An arginine on a β-strand was the most distinctive residue of the site, a positive charge set beside a largely hydrophobic surface. It belonged to a bacterial peptidase S24/S26A/S26B/S26C domain-containing protein, here the target of an antibody Fv. All structures and affinity outcomes below were computed, with no measurements behind them.

Target: MSEGSCGNEPFALRVLGDSMSPEFEEGHIIIIDPDGRAVSGAYVLAQMNGEYIFRQLHIENDRYYLKPLNANYPTLEISGFSDIHGVIVQRAGRRRSERKHYD

Starting Fv: VH: QVQLVQSGAEVKKPGASVKVSCKASGYDFDHEFYHWVRQAPGQGLEWMGRIIPYGGFIKYAPRLQDRVTMTRDTSTSTVYMELSSLRSEDTAVYYCARMDIELLDSPDTKDYWGQGTTVTVSS VL: DVVMTQSPLSLPVTLGQPASISCKSSQSPLKSNNNRNLNWFQQRPGQSPRRLIYKVSIRDSGVPDRFSGSGSGTDFTLKISRVEAEDVGVYYCMQMDIYLTTFGQGTRLEIK

Residues were numbered sequentially along each chain, not by an antibody convention. In the starting model, that arginine, target Arg14, formed salt bridges with heavy-chain Glu32 and Asp100. Heavy-chain Phe33, Ile52, Tyr54 and Phe57 covered the nonpolar surface around target Ala12, Ile29 and Ile31, while light-chain Ile98 and Tyr99 met target Phe11 and Tyr52. This design was the first lead.

## Step 1: Heavy-chain 54 and 105

Heavy-chain Tyr54→Thr and Asp105→Trp were made together, and predicted affinity fell sharply. In CDR-H2, Tyr54 had rested against target Ile31, Ala92 and Arg99 and hydrogen-bonded to Gln90, whereas Asp105 in CDR-H3 had only grazed target Leu16. The variant could not be placed reliably on the target. Threonine was probably too short to stand in for the phenol ring, although the bulky tryptophan may also have contributed.

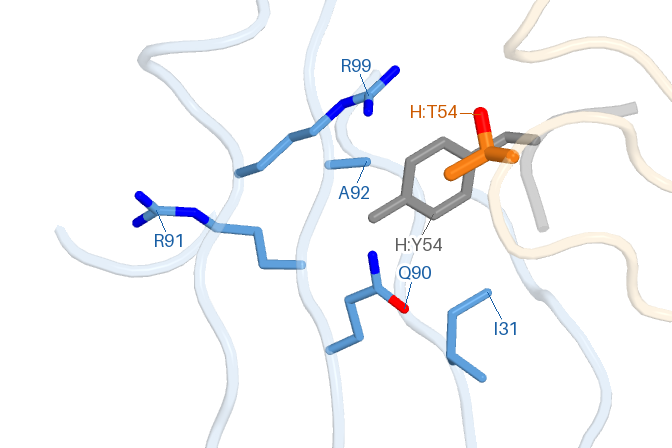
Heavy-chain Tyr54→Thr, with the old side chain in gray, the new one in orange and target Ile31, Gln90, Ala92 and Arg99 in blue. Throughout, dashed lines are the polar contacts of just the one model drawn; the text follows the consensus of the predictions, so the two can differ.

## Step 2: Light-chain 35

Light-chain Asn35→Ser left predicted affinity about level, and the starting design remained the current lead. Neither side chain at this CDR-L1 position kept a lasting contact with the target, so exchanging one small polar group for another presumably put little at stake.

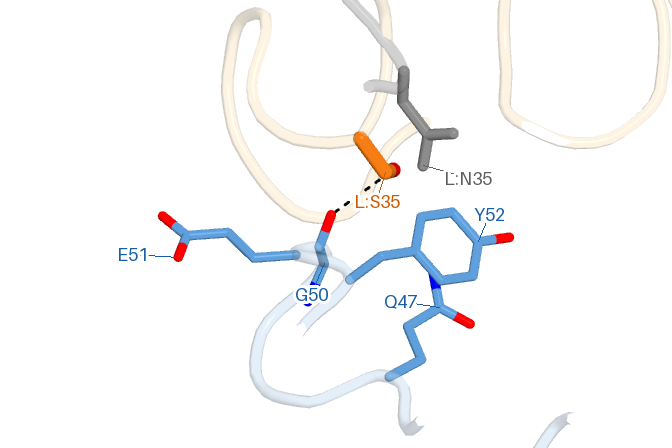
Light-chain Asn35→Ser, shown with target Gln47, Gly50, Glu51 and Tyr52.

## Step 3: Light-chain 99

With light-chain Tyr99→Trp in CDR-L3, predicted affinity hardly moved. Tyrosine had lain against target Phe11 and Tyr52 and hydrogen-bonded to His85. Tryptophan touched the same residues but hydrogen-bonded to Tyr52 instead, and elsewhere heavy-chain Asp28 gained a salt bridge to target Arg94. This aromatic patch seemed to accept either polar ring, and the substitution was not kept.

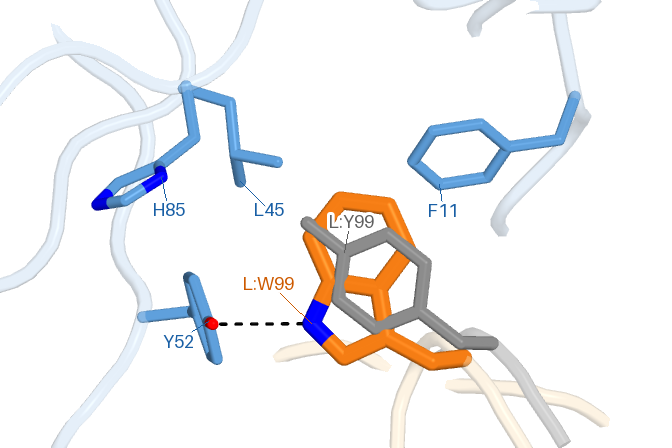
Light-chain Tyr99→Trp, shown with target Phe11, Leu45, Tyr52 and His85.

## Step 4: Heavy-chain 50

Heavy-chain Arg50→Pro lowered predicted affinity. This CDR-H2 arginine had made only marginal contact with target Ala12, yet the variant had no dependable binding geometry. Proline lacks an amide hydrogen and restricts the backbone, so it may have distorted the segment that presented heavy-chain Ile52, Tyr54 and Phe57.

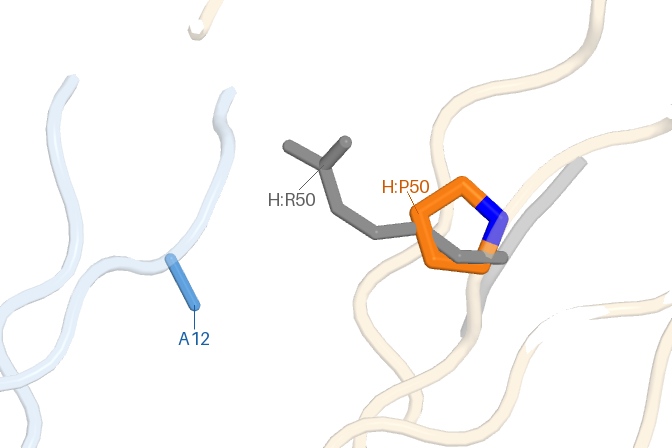
Heavy-chain Arg50→Pro, shown with target Ala12.

## Step 5: Heavy-chain 103

After heavy-chain Leu103→Phe in CDR-H3, predicted affinity was essentially unchanged. Leucine and phenylalanine alike merely brushed target Leu16. The larger hydrophobic group apparently found no more surface to bury, and leucine stayed.

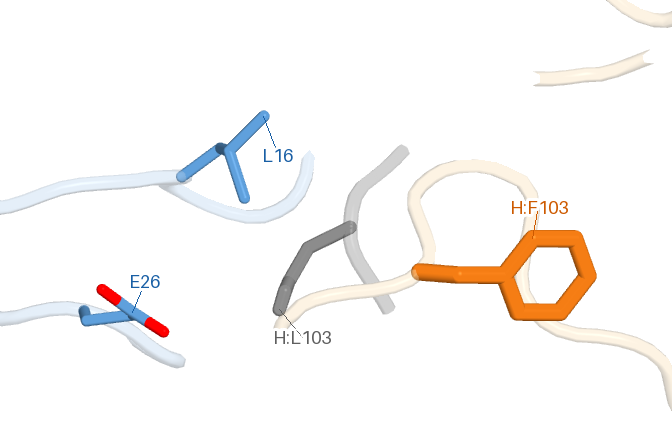
Heavy-chain Leu103→Phe, shown with target Leu16 and Glu26.

## Step 6: Heavy-chain 57 and 103

Combining heavy-chain Phe57→Gln with Leu103→Tyr brought a steep fall in predicted affinity. Phe57 had covered target Pro10 and Ile31, while Leu103 had scarcely reached target Leu16. No trustworthy model of the new complex emerged. Offering a polar amide to a nonpolar patch was the likelier cause, though the paired change did not isolate it.

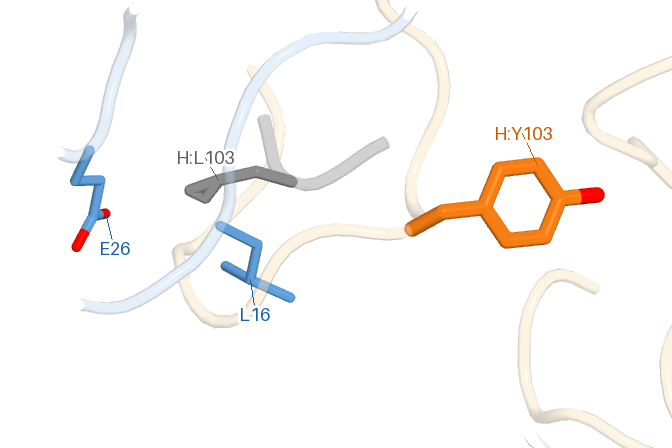
Heavy-chain Leu103→Tyr, with the variant overlaid on the earlier design's pose and target Leu16 and Glu26 drawn.

## Step 7: Heavy-chain 54 and light-chain 35

When heavy-chain Tyr54→Thr was paired with light-chain Asn35→Thr, predicted affinity fell. The ring that had spanned target Ile31, Ala92 and Arg99 was again missing, as was its hydrogen bond to Gln90, and the variant's placement was uncertain. Light-chain Asn35 had no persistent contact and had tolerated serine. Together with step 1, this pointed toward the loss of tyrosine without proving it responsible.

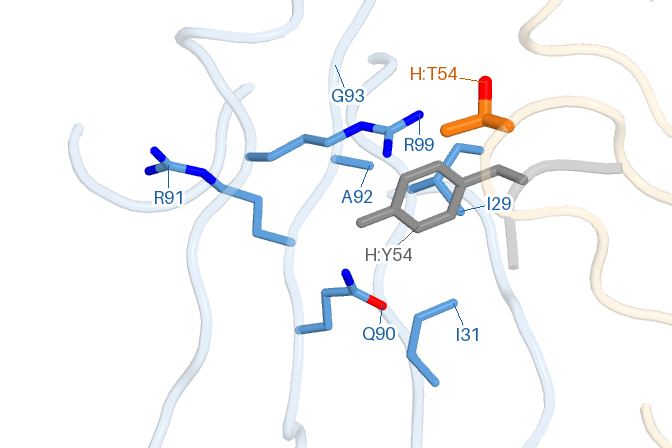
Heavy-chain Tyr54→Thr, shown with target Ile29, Ile31, Gln90, Ala92 and Arg99.

## Step 8: Heavy-chain 57 and light-chain 98

Heavy-chain Phe57→Leu and light-chain Ile98→Tyr sent predicted affinity far below that of the current lead, still the starting design. Phe57 had lain over target Pro10 and Ile31, and Ile98 had nestled among target Phe11, Leu13 and Tyr52. The new contacts could not be assigned with confidence. Leucine may have underfilled the first site, tyrosine may have crowded the second, or both.

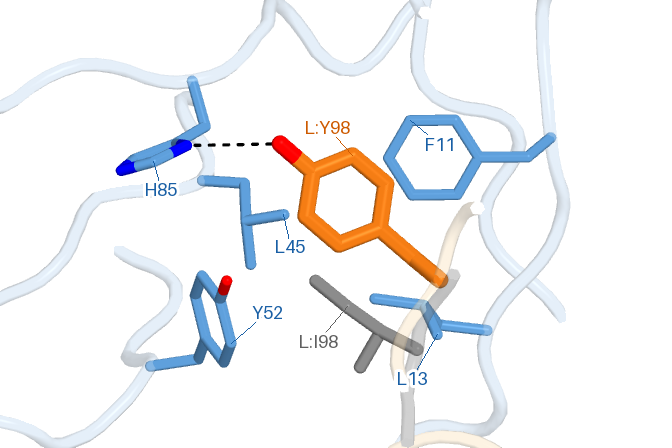
Light-chain Ile98→Tyr, shown with target Phe11, Leu13, Leu45, Tyr52 and His85.

## Step 9: Light-chain 32 and 34

Light-chain Ser32→Asn and Asn34→Gly were made together, and predicted affinity rose. Ser32 had skimmed target Gly50 and Glu51, but neither its replacement nor either residue at position 34 held a steady contact. Elsewhere, target Arg94 gained a salt bridge with heavy-chain Asp28 and packing from heavy-chain His31.

Local contacts did not explain the rise, and the same salt bridge had appeared without benefit in step 3. Glycine allows backbone angles that most residues disfavor, so the pair may have changed how CDR-L1 settled. Both substitutions were carried forward in the current lead.

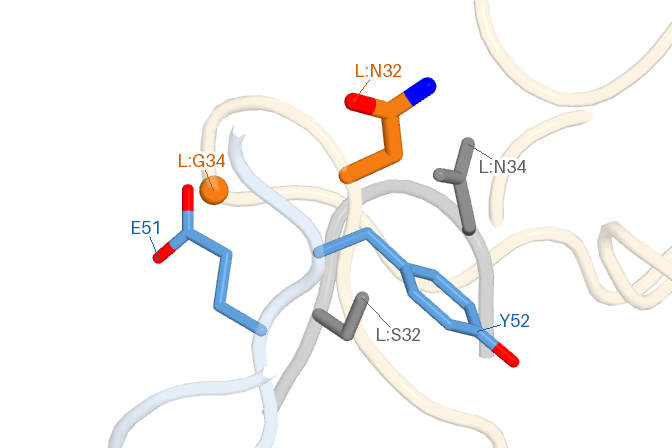
Light-chain Ser32→Asn and Asn34→Gly, with the old binder overlaid on the new pose and target Glu51 and Tyr52 drawn.

## Step 10: Heavy-chain 103 and light-chain 30

Heavy-chain Leu103→Tyr with light-chain Leu30→Asp made no appreciable difference to predicted affinity. Tyrosine settled against target Gly27, replacing leucine's faint contacts with target Leu13, Arg14 and Leu16, while aspartate gave up most of Leu30's contact with target Gly50. As the Fv shifted, light-chain Tyr99 gained packing against target Tyr52, but heavy-chain Ile52 and Ile101 lost theirs against target Ala12 and Leu13, respectively. Gains and losses seemed to cancel, and neither substitution was retained.

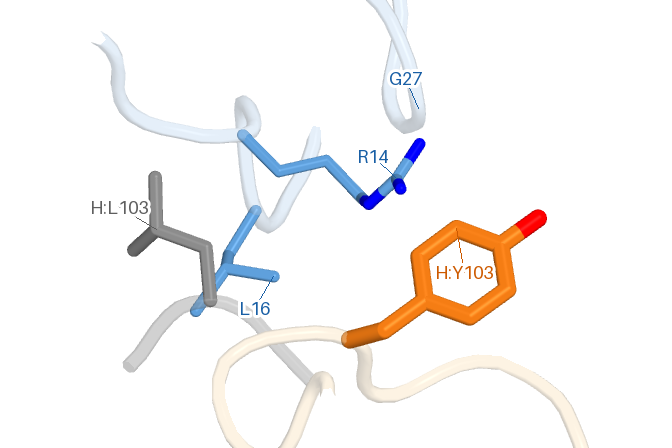
Heavy-chain Leu103→Tyr, with the old binder overlaid on the new pose and target Arg14, Leu16 and Gly27 drawn.

## Step 11: Heavy-chain 102 and light-chain 97

On introducing heavy-chain Glu102→Asp and light-chain Asp97→Ala, predicted affinity fell a long way. In the current lead, Asp97 of CDR-L3 had both pressed against and hydrogen-bonded to target Tyr52, which Glu102 of CDR-H3 only just reached. The variant yielded no reliable complex. An alanine side chain cannot accept a hydrogen bond, which offered one explanation, but shortening the glutamate could also have mattered.

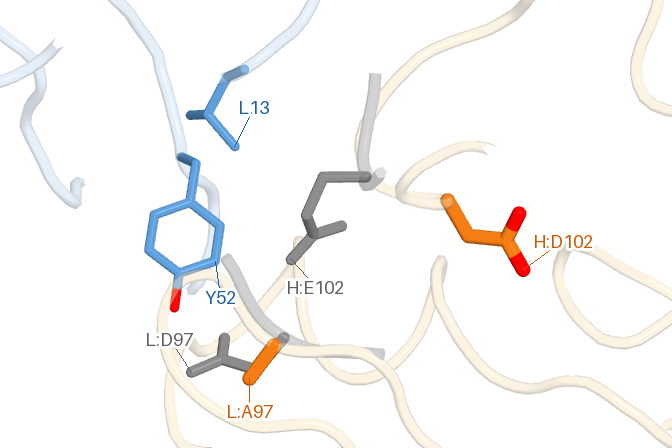
Heavy-chain Glu102→Asp and light-chain Asp97→Ala, with the variant overlaid on the earlier design's pose and target Leu13 and Tyr52 drawn.

## Step 12: Heavy-chain 33

Heavy-chain Phe33→Trp in CDR-H1 produced a fall in predicted affinity. Tryptophan preserved phenylalanine's contacts with target Ala12, Leu13 and Ile29 and extended to Arg14. However, the Fv moved, separating heavy-chain His31 from target Arg94 and light-chain Tyr99 from target Phe11. The larger ring appeared to fit this central position only at the expense of packing elsewhere.

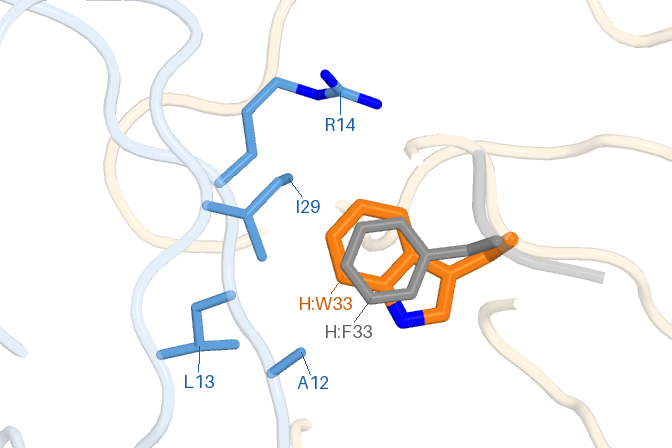
Heavy-chain Phe33→Trp, shown with target Ala12, Leu13, Arg14 and Ile29.

## Step 13: Heavy-chain 103 and light-chain 34

Heavy-chain Leu103→Asp accompanied light-chain Gly34→Arg, and predicted affinity dropped steeply. Leu103 had lightly touched target Leu13, Arg14 and Leu16, Gly34 had no stable contact, and the variant's position on the target was unresolved. Position 103 had tolerated aromatic rings, but a carboxylate beside the target's leucines may have been costly to desolvate. Arginine might equally have disturbed a loop shape that glycine allowed.

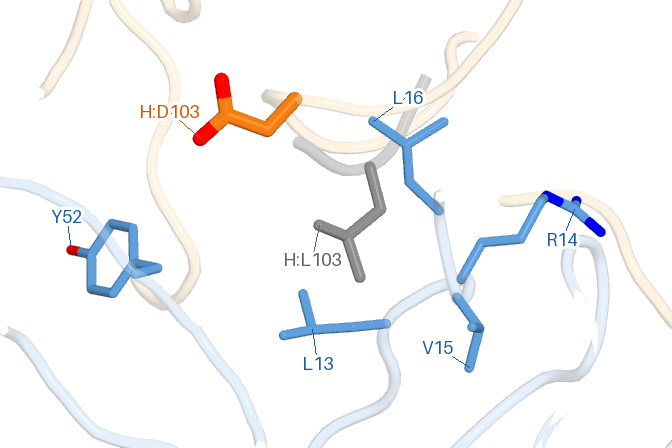
Heavy-chain Leu103→Asp, with the variant overlaid on the earlier design's pose and target Leu13, Arg14 and Leu16 drawn.

## Step 14: Heavy-chain 104 and light-chain 36

With heavy-chain Leu104→Lys and light-chain Arg36→Thr, predicted affinity rose sharply. Leu104 in CDR-H3 had only grazed target Leu16, whereas lysine lay against target Arg14, bringing like charges close. Neither residue at position 36 in CDR-L1 steadily engaged the target. The Fv shifted, heavy-chain Glu102 came against target Arg14, and heavy-chain His31 lost its packing with target Ile29.

Nearby heavy-chain carboxylates may have offset the repulsion and let lysine's methylene groups pack usefully. Removing the light-chain arginine may also have helped indirectly, so neither substitution could take sole credit. Both passed into the current lead.

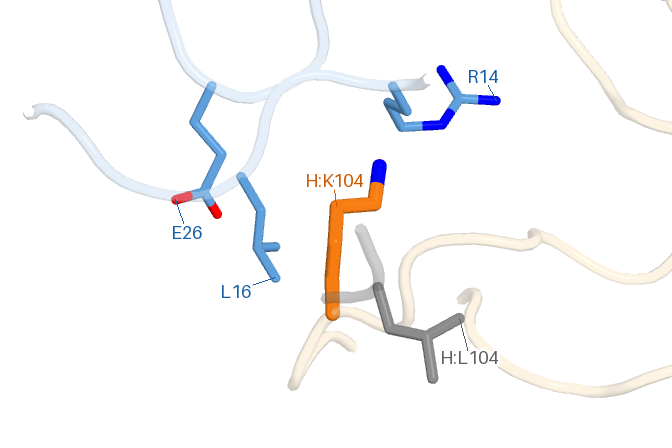
Heavy-chain Leu104→Lys, shown with target Arg14, Leu16 and Glu26.

## Step 15: Light-chain 100

Light-chain Leu100→Gln raised predicted affinity and was kept. Neither side chain maintained contact with the target, so the interface offered no direct explanation. An effect on the shape of CDR-L3, which carried the neighboring Ile98 and Tyr99, was one possibility.

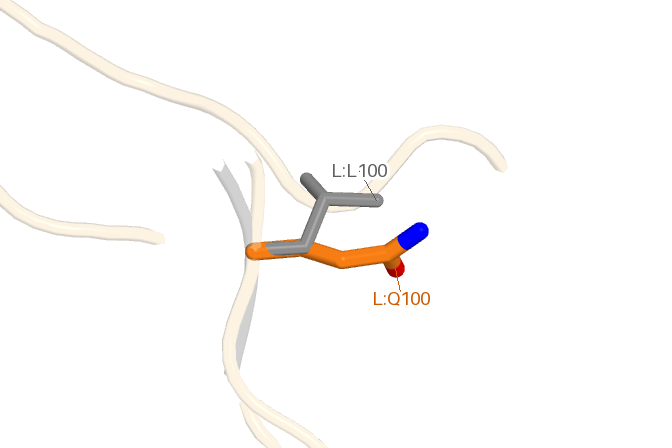
Light-chain Leu100→Gln, with no target residue near enough to be drawn.

## The resulting design

The best design overall came from step 15, with predicted affinity far above that of the start. It carried heavy-chain Leu104→Lys and light-chain Ser32→Asn, Asn34→Gly, Arg36→Thr and Leu100→Gln.

Final Fv: VH: QVQLVQSGAEVKKPGASVKVSCKASGYDFDHEFYHWVRQAPGQGLEWMGRIIPYGGFIKYAPRLQDRVTMTRDTSTSTVYMELSSLRSEDTAVYYCARMDIELKDSPDTKDYWGQGTTVTVSS VL: DVVMTQSPLSLPVTLGQPASISCKSSQSPLKNNGNTNLNWFQQRPGQSPRRLIYKVSIRDSGVPDRFSGSGSGTDFTLKISRVEAEDVGVYYCMQMDIYQTTFGQGTRLEIK

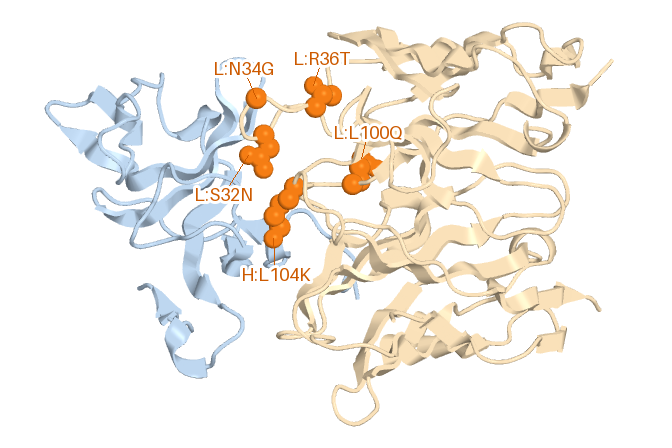
The whole final complex, with the target in pale blue, the binder in pale orange and side chains that differ from the start as orange spheres.

In this confidently modelled complex, the heavy chain held target Arg14 through the acids Glu32 and Asp100, with packing from Glu102, and its Asp28 paired with target Arg94. On the adjoining nonpolar surface, the predictions favored heavy-chain aromatics of the appropriate size: Phe33 over target Ala12, Leu13 and Ile29, Phe57 over target Pro10, Phe11 and Ile31, and a hydrogen-bonding Tyr54 at target Gln90. Heavy-chain Ile52 and Ile101 added aliphatic packing.

For the light chain, the predictions favored a compact hydrophobic Ile98 between target Leu13 and Tyr52, tyrosine or tryptophan at position 99 beside target His85, glutamine over leucine at 100, and probably retention of Asp97. Light-chain residues 31, 33 and 34 made backbone hydrogen bonds along target Gly50 to Tyr52.

The predictions disfavored proline at heavy-chain 50 and tryptophan at heavy-chain 33. With less certainty, because the substitutions came in pairs, they also argued against removing the rings at heavy-chain 54 and 57, enlarging light-chain Ile98, trimming the acids near target Tyr52, or combining aspartate at heavy-chain 103 with arginine at light-chain 34. They favored preserving the aromatic and acidic core while varying the loop positions around it.